Stepwise substitutions in a minibinder against HndA

The target was the NADP-reducing hydrogenase subunit HndA from Bacillota.

Target sequence: MSTVCSTHKCDLSLLDSVIEQWKGEQGGLLPIMQHAQEVCGCISEDVQHYISQKTGEPVTKIYGIATFYSQFTLSPRGRHTVSMCMGTACYVRGGAKIFEELQKELEIEPGCTTNDRLFTLEATRCIGCCGLAPAMMIDGEVYGRLTTDLIHGIIDKYRQKG

Starting minibinder: SPRIEEIMKEIKKYIEKGDEKGAYRYVNKEFEKLSIEEKYELLDEVYALLPPGKKAEQYYKNAEKSLEAGKLDMALGFIQLLVLLRIRAQQ

Folding the sequences together gives this model.
Amino acid sequence: MSTVCSTHKCDLSLLDSVIEQWKGEQGGLLPIMQHAQEVCGCISEDVQHYISQKTGEPVTKIYGIATFYSQFTLSPRGRHTVSMCMGTACYVRGGAKIFEELQKELEIEPGCTTNDRLFTLEATRCIGCCGLAPAMMIDGEVYGRLTTDLIHGIIDKYRQKG
Amino acid sequence: SPRIEEIMKEIKKYIEKGDEKGAYRYVNKEFEKLSIEEKYELLDEVYALLPPGKKAEQYYKNAEKSLEAGKLDMALGFIQLLVLLRIRAQQ
């Protein structure tokens, strides 16, 4: 079964003022897209079509900008990225249970972002921490030898930071 | 260069006024006239107007990437975003 994220909808009318401000200006697509990234969290297909419809710019141009520059994402990204190692060694040492617990704790499916845009959950290949399995990484910090009972405390630390 | 120094004086006037569209159009007009070396200099001078920050660094790196790739319209756009960021920081 393919994983489908819950609908992450942005009120696209929030873009109307920046679109009116900048449409028709040479290079005005960038300030519009930057605002859309900040307000909506991503340059999703819906955002692309809305900007295209309002500005007259082709969707292919908007997509090309969004994929060329890393400041734009095509799907919502959380403030913190939780990357669970699902390489073979981590998997056989209980990584799947840890990943299930992360999904329960965050109430999202893999590849998705929490509704408050605080966390994105992803599975990744082995991060090179052989002695630390099962392990995950949050914002560059490695958490190893994980058990399911540790997950809430680790995640809650980031919730309190915001 | 004396040319970039004069451009920066004008940009600072738009910043003092909080005039986002005026700054945007002025930078657009002057950018087209600049040599590639002057375009890099303008980027560096505009970036210097901003305190350290994640957005400023991101726009700077993207402008530089755009210049290296010959995507001059995009380089202009990121330089303009740096100026807008500076204007909005004072509000």
């Amino acid at each position: 079964m393919s994983t489908v994220c819950s609908t992450h909808k942005c009120d696209l009318s929030l873009l109307d003022s920046v679109i009116e401000q900048w449409k028709g200006e040479q290079g005005g697509l960038l300030p519009i897209m930057q605002h859309a990234q900040e307000v909506c969290g991503c340059i999703s297909e819906d955002v692309q079509h809305y900007i295209s419809q309002k500005t007259g710019e082709p969707v292919t141009k908007i997509y090309g900008i969004a994929t060329f520059y890393s400041q734009f994402t095509l799907s919502p990204r959380g403030r913190h990225t939780v990357s669970m190692c699902m390489g073979t060694a981590c998997y056989v040492r209980g990584g799947a249970k840890i990943f299930e617990e992360l999904q329960k704790e965050l109430e999202i499916e893999p590849g998705c972002t929490t509704n408050d845009r605080l966390f994105t959950l992803e599975a990744t290949r082995c991060i090179g921490c052989c002695g630390l399995a099962p392990a995950m990484m949050i914002d560059g910090e490695v958490y190893g030898r994980l058990t399911t009972d540790l997950i809430h405390g680790i995640i809650d630390k980031y919730r309190q930071k915001g | 260069s004396p040319r970039i120094e004069e451009i920066m004086k004008e940009i600072k006037k738009y910043i003092e006024k909080g005039d986002e569209k005026g700054a945007y159009r002025y930078v657009n007009k002057e950018f087209e006239k600049l040599s590639i070396e002057e375009k890099y200099e303008l980027l560096d001078e505009v970036y210097a107007l901003l305190p350290p920050g994640k957005k400023a660094e991101q726009y700077y790196k993207n402008a530089e990437k755009s210049l290296e790739a010959g995507k001059l319209d995009m380089a202009l756009g990121f330089i303009q975003l740096l100026v807008l960021l500076r204007i909005r920081a004072q509000q």

None of these binders was made or assayed; all structures and binding effects are computed predictions.

Step 1. Lys21Arg/Lys71Glu was evaluated, and the resulting binder was predicted to be looser than the starting design. Binder Lys21, in helix 2, had formed a salt bridge with target Glu25, and the loop residue Lys71 had rested on target Phe68. The variant could not be placed reliably, leaving the cause unresolved.

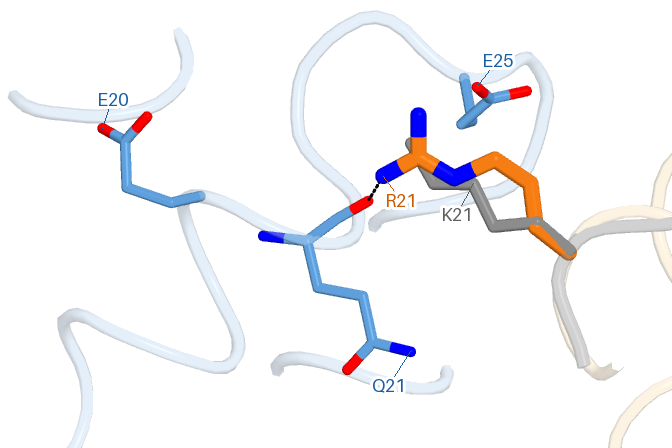
Lys21Arg beside target Glu20, Gln21 and Glu25, with the old side chain gray, the new one orange and target residues blue. Each close-up shows one of several predicted models, with close polar atoms joined by dashes; some don't hold up in repeat predictions, and the text doesn't count them.

Step 2. Glu32Asn/Phe78Trp/Gln80Met/Leu81Met yielded a binder expected to grip far more firmly, and it became the incumbent. In helix 5, Trp78 kept the phenylalanine's contacts with target Leu30, Tyr69 and Gln71 and also reached Phe72. Met81 added target Gln34 to Leu30 and Pro31. Positions 32 and 80 made no persistent contact before or after, so fuller coverage of this largely hydrophobic patch was the likeliest explanation.

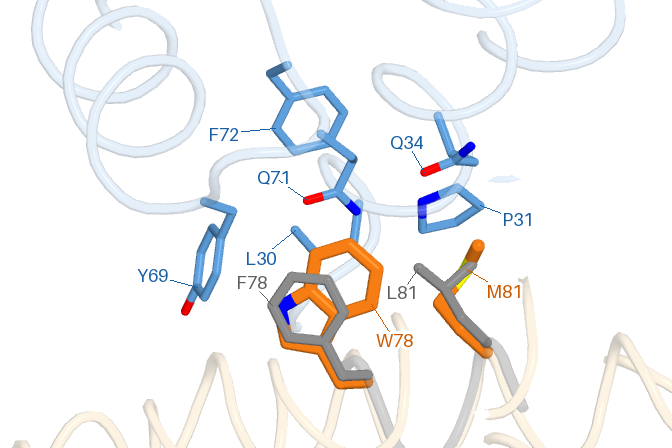
Phe78Trp and Leu81Met with target Leu30, Pro31, Gln34, Tyr69, Gln71 and Phe72.

Step 3. Lys21Glu/Lys71Arg/Asp73Ile/Leu76Glu greatly weakened predicted binding. No dependable binding mode emerged. Replacing the binder's Lys21 with an acid may have turned attraction to target Glu25 into repulsion, although the changes near target Phe68 and Gln26 could also have contributed.

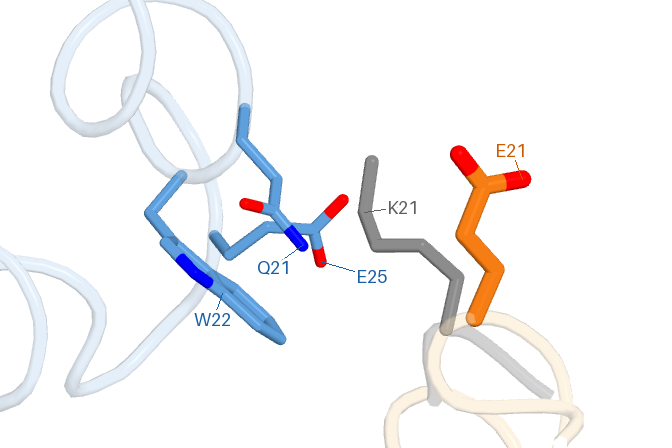
Lys21Glu, overlaid on the incumbent's pose, with target Gln21, Trp22 and Glu25.

Step 4. Per the model, Glu20Gln/Gln58Asn/Lys71Arg/Trp78Asn probably impaired recognition severely. The variant's position on the target was uncertain. All four original residues had touched the target, but the most drastic change was at 78, where a small amide could hardly replace an indole lying across target Leu30, Tyr69 and Phe72.

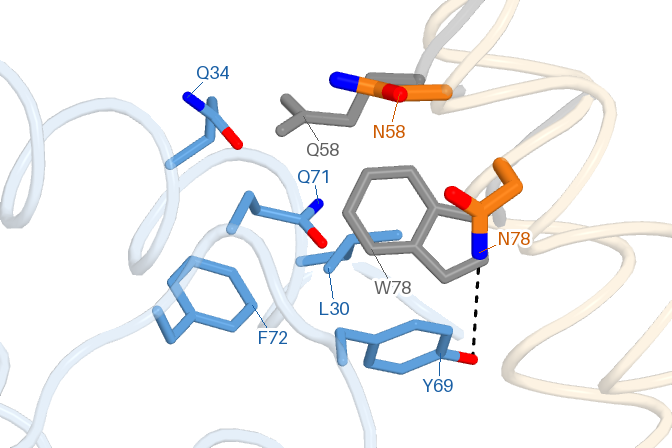
Trp78Asn and Gln58Asn with target Leu30, Gln34, Tyr69, Gln71 and Phe72.

Step 5. The binder was changed by Tyr24Phe/Trp78Phe, and the predicted consequence was impaired binding. Lacking the hydroxyl, Phe24 in helix 2 lost the hydrogen bonds to the target backbone at Gln26 and Gly28. The smaller Phe78 no longer reached target Phe72. Either loss could have mattered.

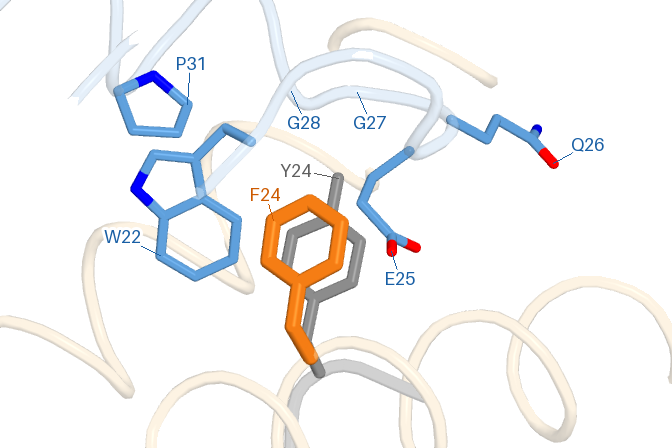
Tyr24Phe with target Trp22, Glu25, Gln26, Gly27, Gly28 and Pro31.

Step 6. Gln58Glu/Trp78Phe was assessed, and the variant was modelled as far looser than the incumbent. Phe78 again fell short of target Phe72. Glu58, in helix 4, still lay against target Gln71, so its contacts did not explain the larger decline; its new charge may have been poorly accommodated.

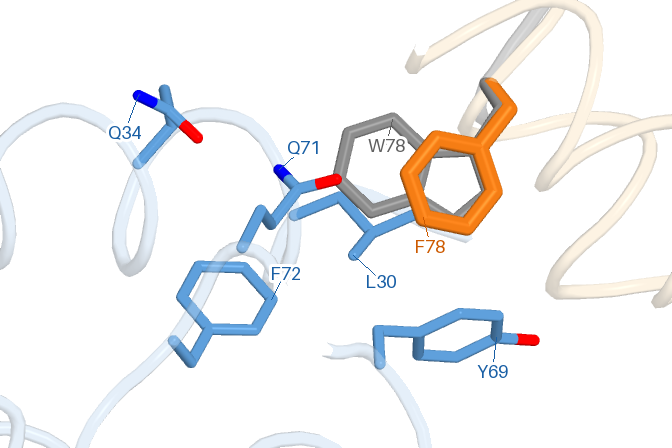
Trp78Phe with target Leu30, Gln34, Tyr69, Gln71 and Phe72.

Step 7. Asn28Arg/Asn62Glu/Met74Phe/Leu76Ile gave a binder predicted to hold the target much less firmly. In helix 4, Asn62 had hydrogen-bonded to target Gln71 and leaned on Tyr69, while Met74 in helix 5 had touched target Leu30, Ile65 and Tyr69. Disturbing this cluster was a possible cause, but no trustworthy complex was obtained.

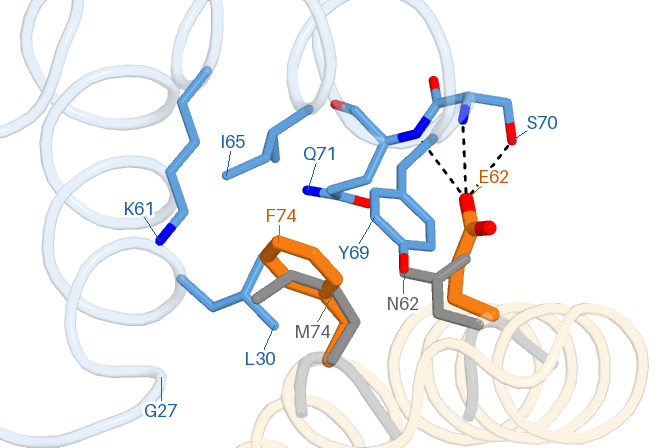
Met74Phe and Asn62Glu with target Leu30, Ile65, Tyr69 and Gln71.

Step 8. Tyr59Val/Lys71Leu/Met74Tyr/Met81Ile had little effect on predicted binding, and the incumbent was retained. Val59 in helix 4 nearly lost touch with target Gln34, whereas Tyr74 kept the methionine's partners and added target Lys61. Leu71 and Ile81 preserved their predecessors' contacts. Gains and losses may have cancelled.

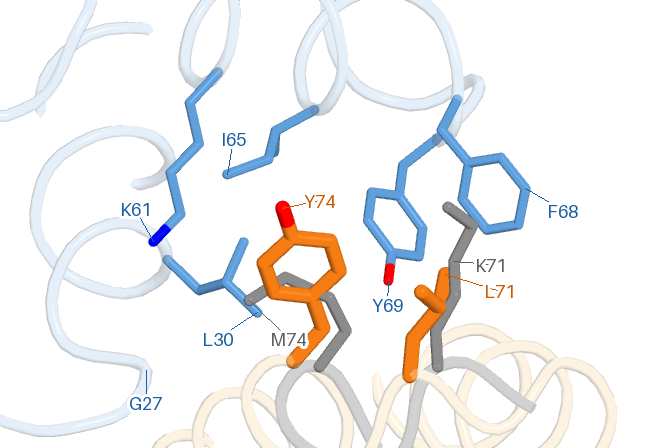
Met74Tyr and Lys71Leu with target Leu30, Lys61, Ile65, Phe68 and Tyr69.

Step 9. According to the model, Lys21Tyr/Lys71Ile probably impaired recognition. Ile71 still rested on target Phe68. Tyr21 exchanged the salt bridge to target Glu25 for a neutral hydrogen bond and lost the bond to the target's Gln21 backbone, suggesting that a positive charge served this region better.

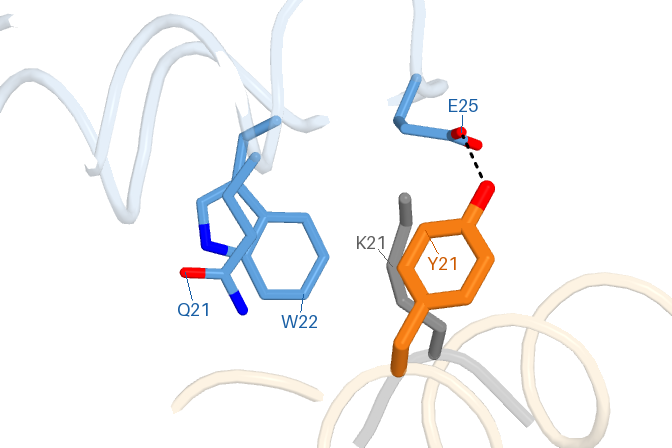
Lys21Tyr with target Gln21, Trp22 and Glu25.

Step 10. Glu20Val/Tyr24Lys was introduced, and enhanced binding was predicted, making this the new incumbent. Val20 gave up a hydrogen bond to target Gln21. Lys24 lost the tyrosine's backbone bonds but stayed against target Trp22, and took over from binder Lys21 both the Glu25 salt bridge and the Gln21 backbone bond. Position 24 may have presented the charge better. Binder Asn32 and Met80 also engaged target Gln26 and Trp22, respectively.

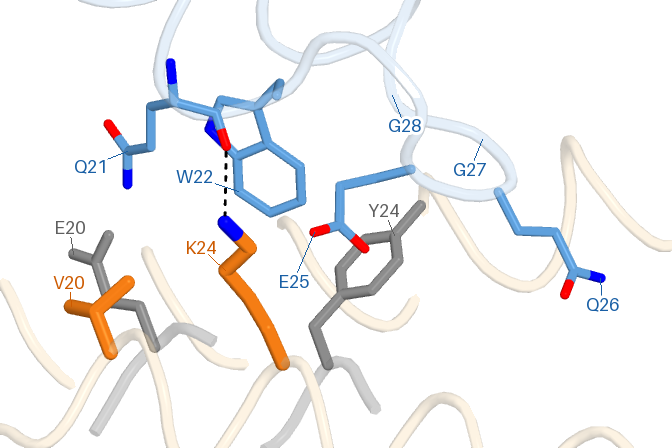
Tyr24Lys and Glu20Val with target Gln21, Trp22, Glu25 and Gln26.

Step 11. Asn62Asp/Asp73Gly was examined, and the resulting binder was computed to be far looser. Asp62 kept its contacts with target Tyr69 and Gln71, though now carrying a charge. Gly73 lost the aspartate's hydrogen bond to target Gln26 and may have destabilized the start of helix 5, where Met81 also parted from target Leu30.

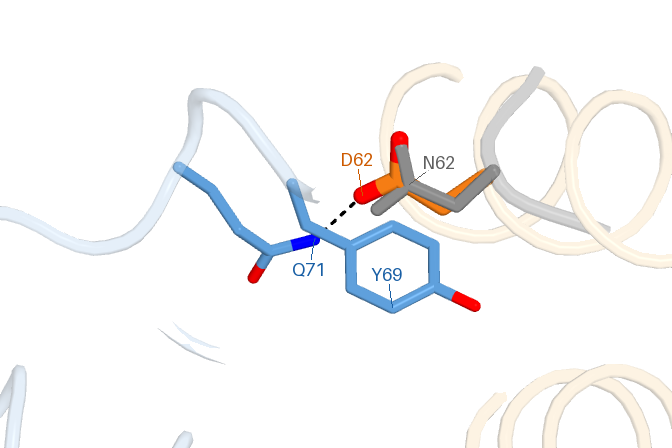
Asn62Asp with target Tyr69 and Gln71.

Step 12. Asn32Trp/Lys65Asn/Asp73Asn/Leu84Gly produced a binder expected to grip far less firmly. It found no well-defined placement. The substitutions altered two hydrogen-bond partners of target Gln26, shortened the lysine lying on target Phe68 and removed the leucine covering target Trp22, so no single cause could be assigned.

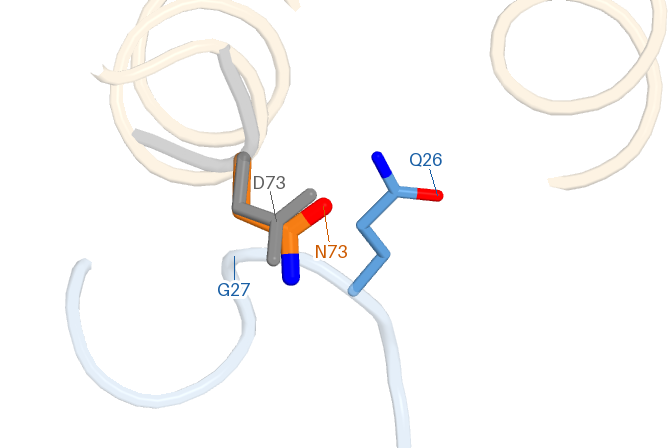
Asp73Asn, overlaid on the incumbent's pose, with target Gln26 and Gly27.

Step 13. Leu76Thr/Trp78Phe sharply weakened predicted binding. The shorter Thr76 only grazed target Gln26, against which the leucine had packed, and Phe78 once more missed target Phe72. Both changes withdrew nonpolar bulk from helix 5, which plausibly loosened its fit.

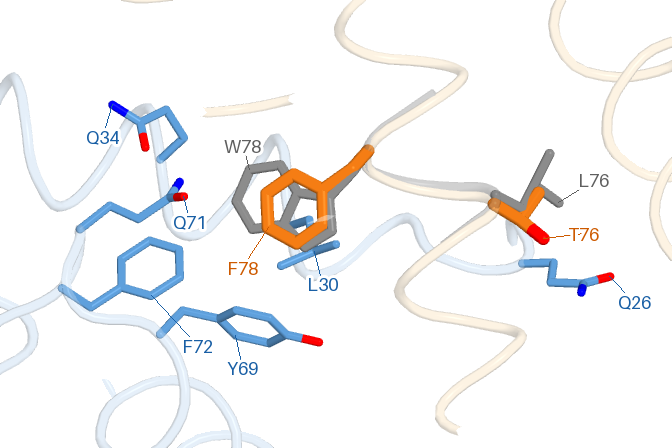
Trp78Phe and Leu76Thr with target Gln26, Leu30, Tyr69 and Phe72.

Step 14. In the model, Ser66Asn/Ala69Tyr/Gly77Asp/Leu84Ala probably caused a large loss of recognition. Asn66 kept the hydrogen bond to target Tyr69, but the binder's new Tyr69 found no steady partner and Ala84 lost target Trp22. Asp77 put a charged side chain near target Gly27 and Leu30, where there had been none. This may have driven the accompanying shift of the binder, in which Lys24 left target Trp22.

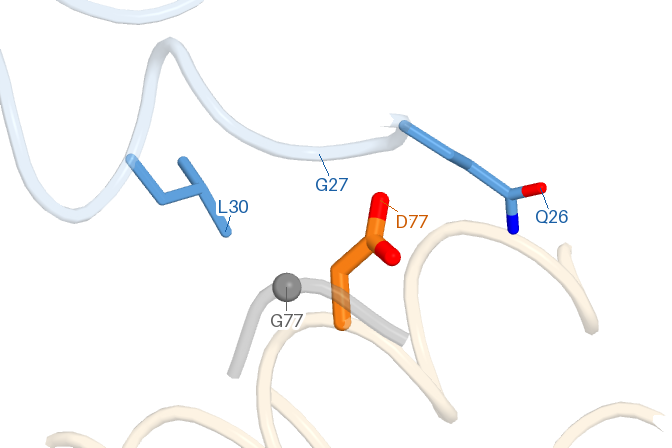
Gly77Asp with target Gln26, Gly27 and Leu30.

Step 15. The binder received Asn28Arg/Asp73Met, and a large impairment of binding was predicted. Arg28 in helix 2 gained a salt bridge with target Glu25, while Met73 touched target Gln26 without the aspartate's hydrogen bond. The extra ion pair apparently did not offset the loss of that bond or the cost of fitting two longer side chains.

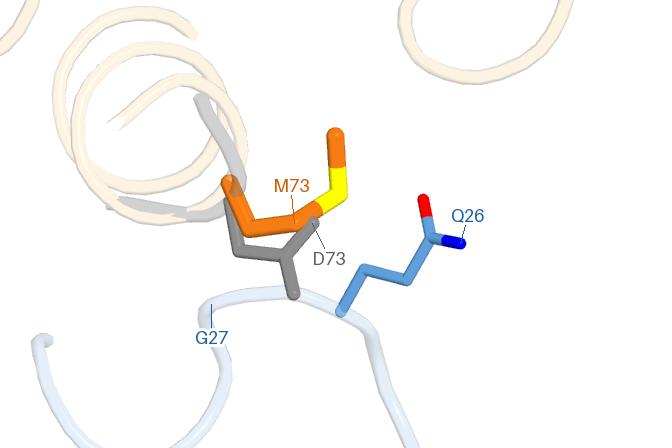
Asp73Met with target Gln26 and Gly27.

Step 16. Asn62Trp/Met74Trp was evaluated, and the variant was predicted to be looser than the incumbent. Trp74 added target Phe68 and Tyr69 to its contacts, but Trp62 lost the hydrogen bond to target Gln71. Binder Lys55, Gln58 and Tyr59 disengaged from target Glu38, Gln71 and Gln34, respectively, as though the two indoles had wedged helix 4 away.

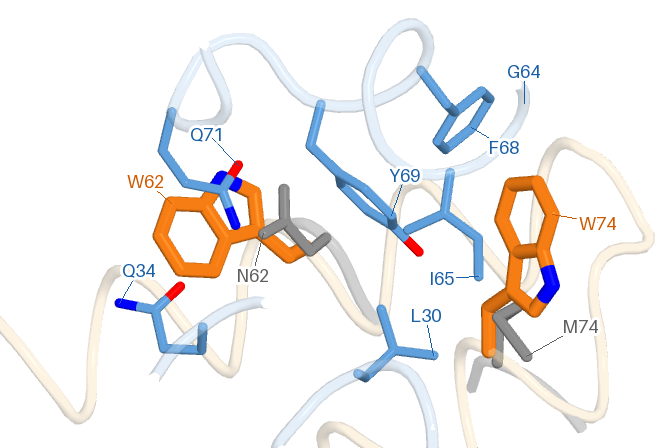
Met74Trp and Asn62Trp with target Leu30, Ile65, Phe68, Tyr69 and Gln71.

Step 17. Tyr59Trp/Met74His yielded a binder modelled to grip more firmly, and it replaced the incumbent. Trp59 kept the packing on target Gln34 and added a hydrogen bond to it. His74 retained target Leu30 and Ile65 while both touching and hydrogen-bonding to Tyr69. Each ring seemed to suit a site offering packing alongside a polar partner, though neither was tried alone.

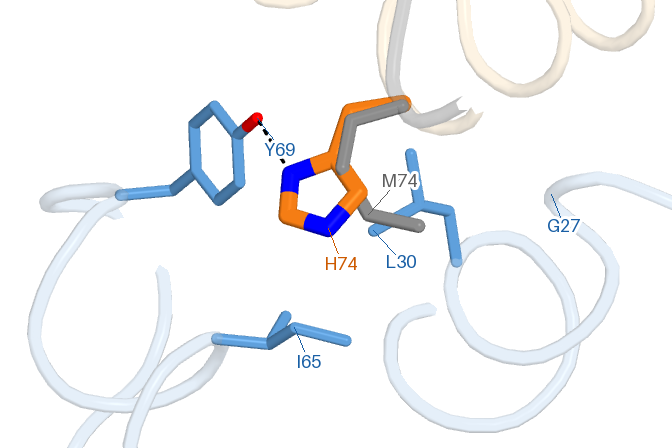
Met74His with target Gly27, Leu30, Ile65 and Tyr69.

The best design combined the substitutions of steps 2, 10 and 17. It had a confidently modelled interface and was predicted to bind far better than the starting design.

Final minibinder: SPRIEEIMKEIKKYIEKGDVKGAKRYVNKEFNKLSIEEKYELLDEVYALLPPGKKAEQWYKNAEKSLEAGKLDHALGWIMMLVLLRIRAQQ

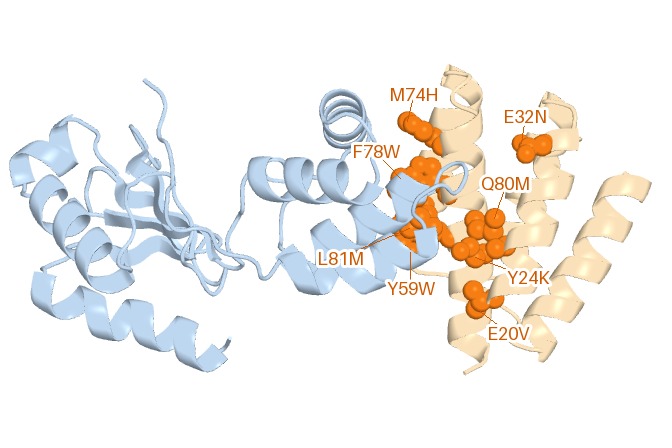
The final complex, with the target pale blue, the binder pale orange and side chains differing from the start as orange spheres.

Because substitutions always came in groups, preferences at single positions remained inferences. The predictions favored broad hydrophobic cover of target Leu30, Pro31, Tyr69 and Phe72 by binder Trp78 and Met81, with Met80 and Leu84 on target Trp22. Around this core they favored a lysine facing target Glu25, best placed at 24, and rings capable of hydrogen bonding at 59 and 74. Target Gln26 was served by binder Asn28, Asn32, Asp73 and Leu76. Along helix 4, Lys55 paired with target Glu38, Lys65 lay on Phe68, and the neutral polar Gln58, Asn62 and Ser66 met Gln71 and Tyr69.

The predictions disfavored variants that shrank binder positions 78 or 84, replaced Asp73, placed an acid at 58, 62 or 77, or put tryptophans at both 62 and 74. Added contacts brought no predicted benefit in the variants that gave up the hydrogen bond from Asn62 or Asp73.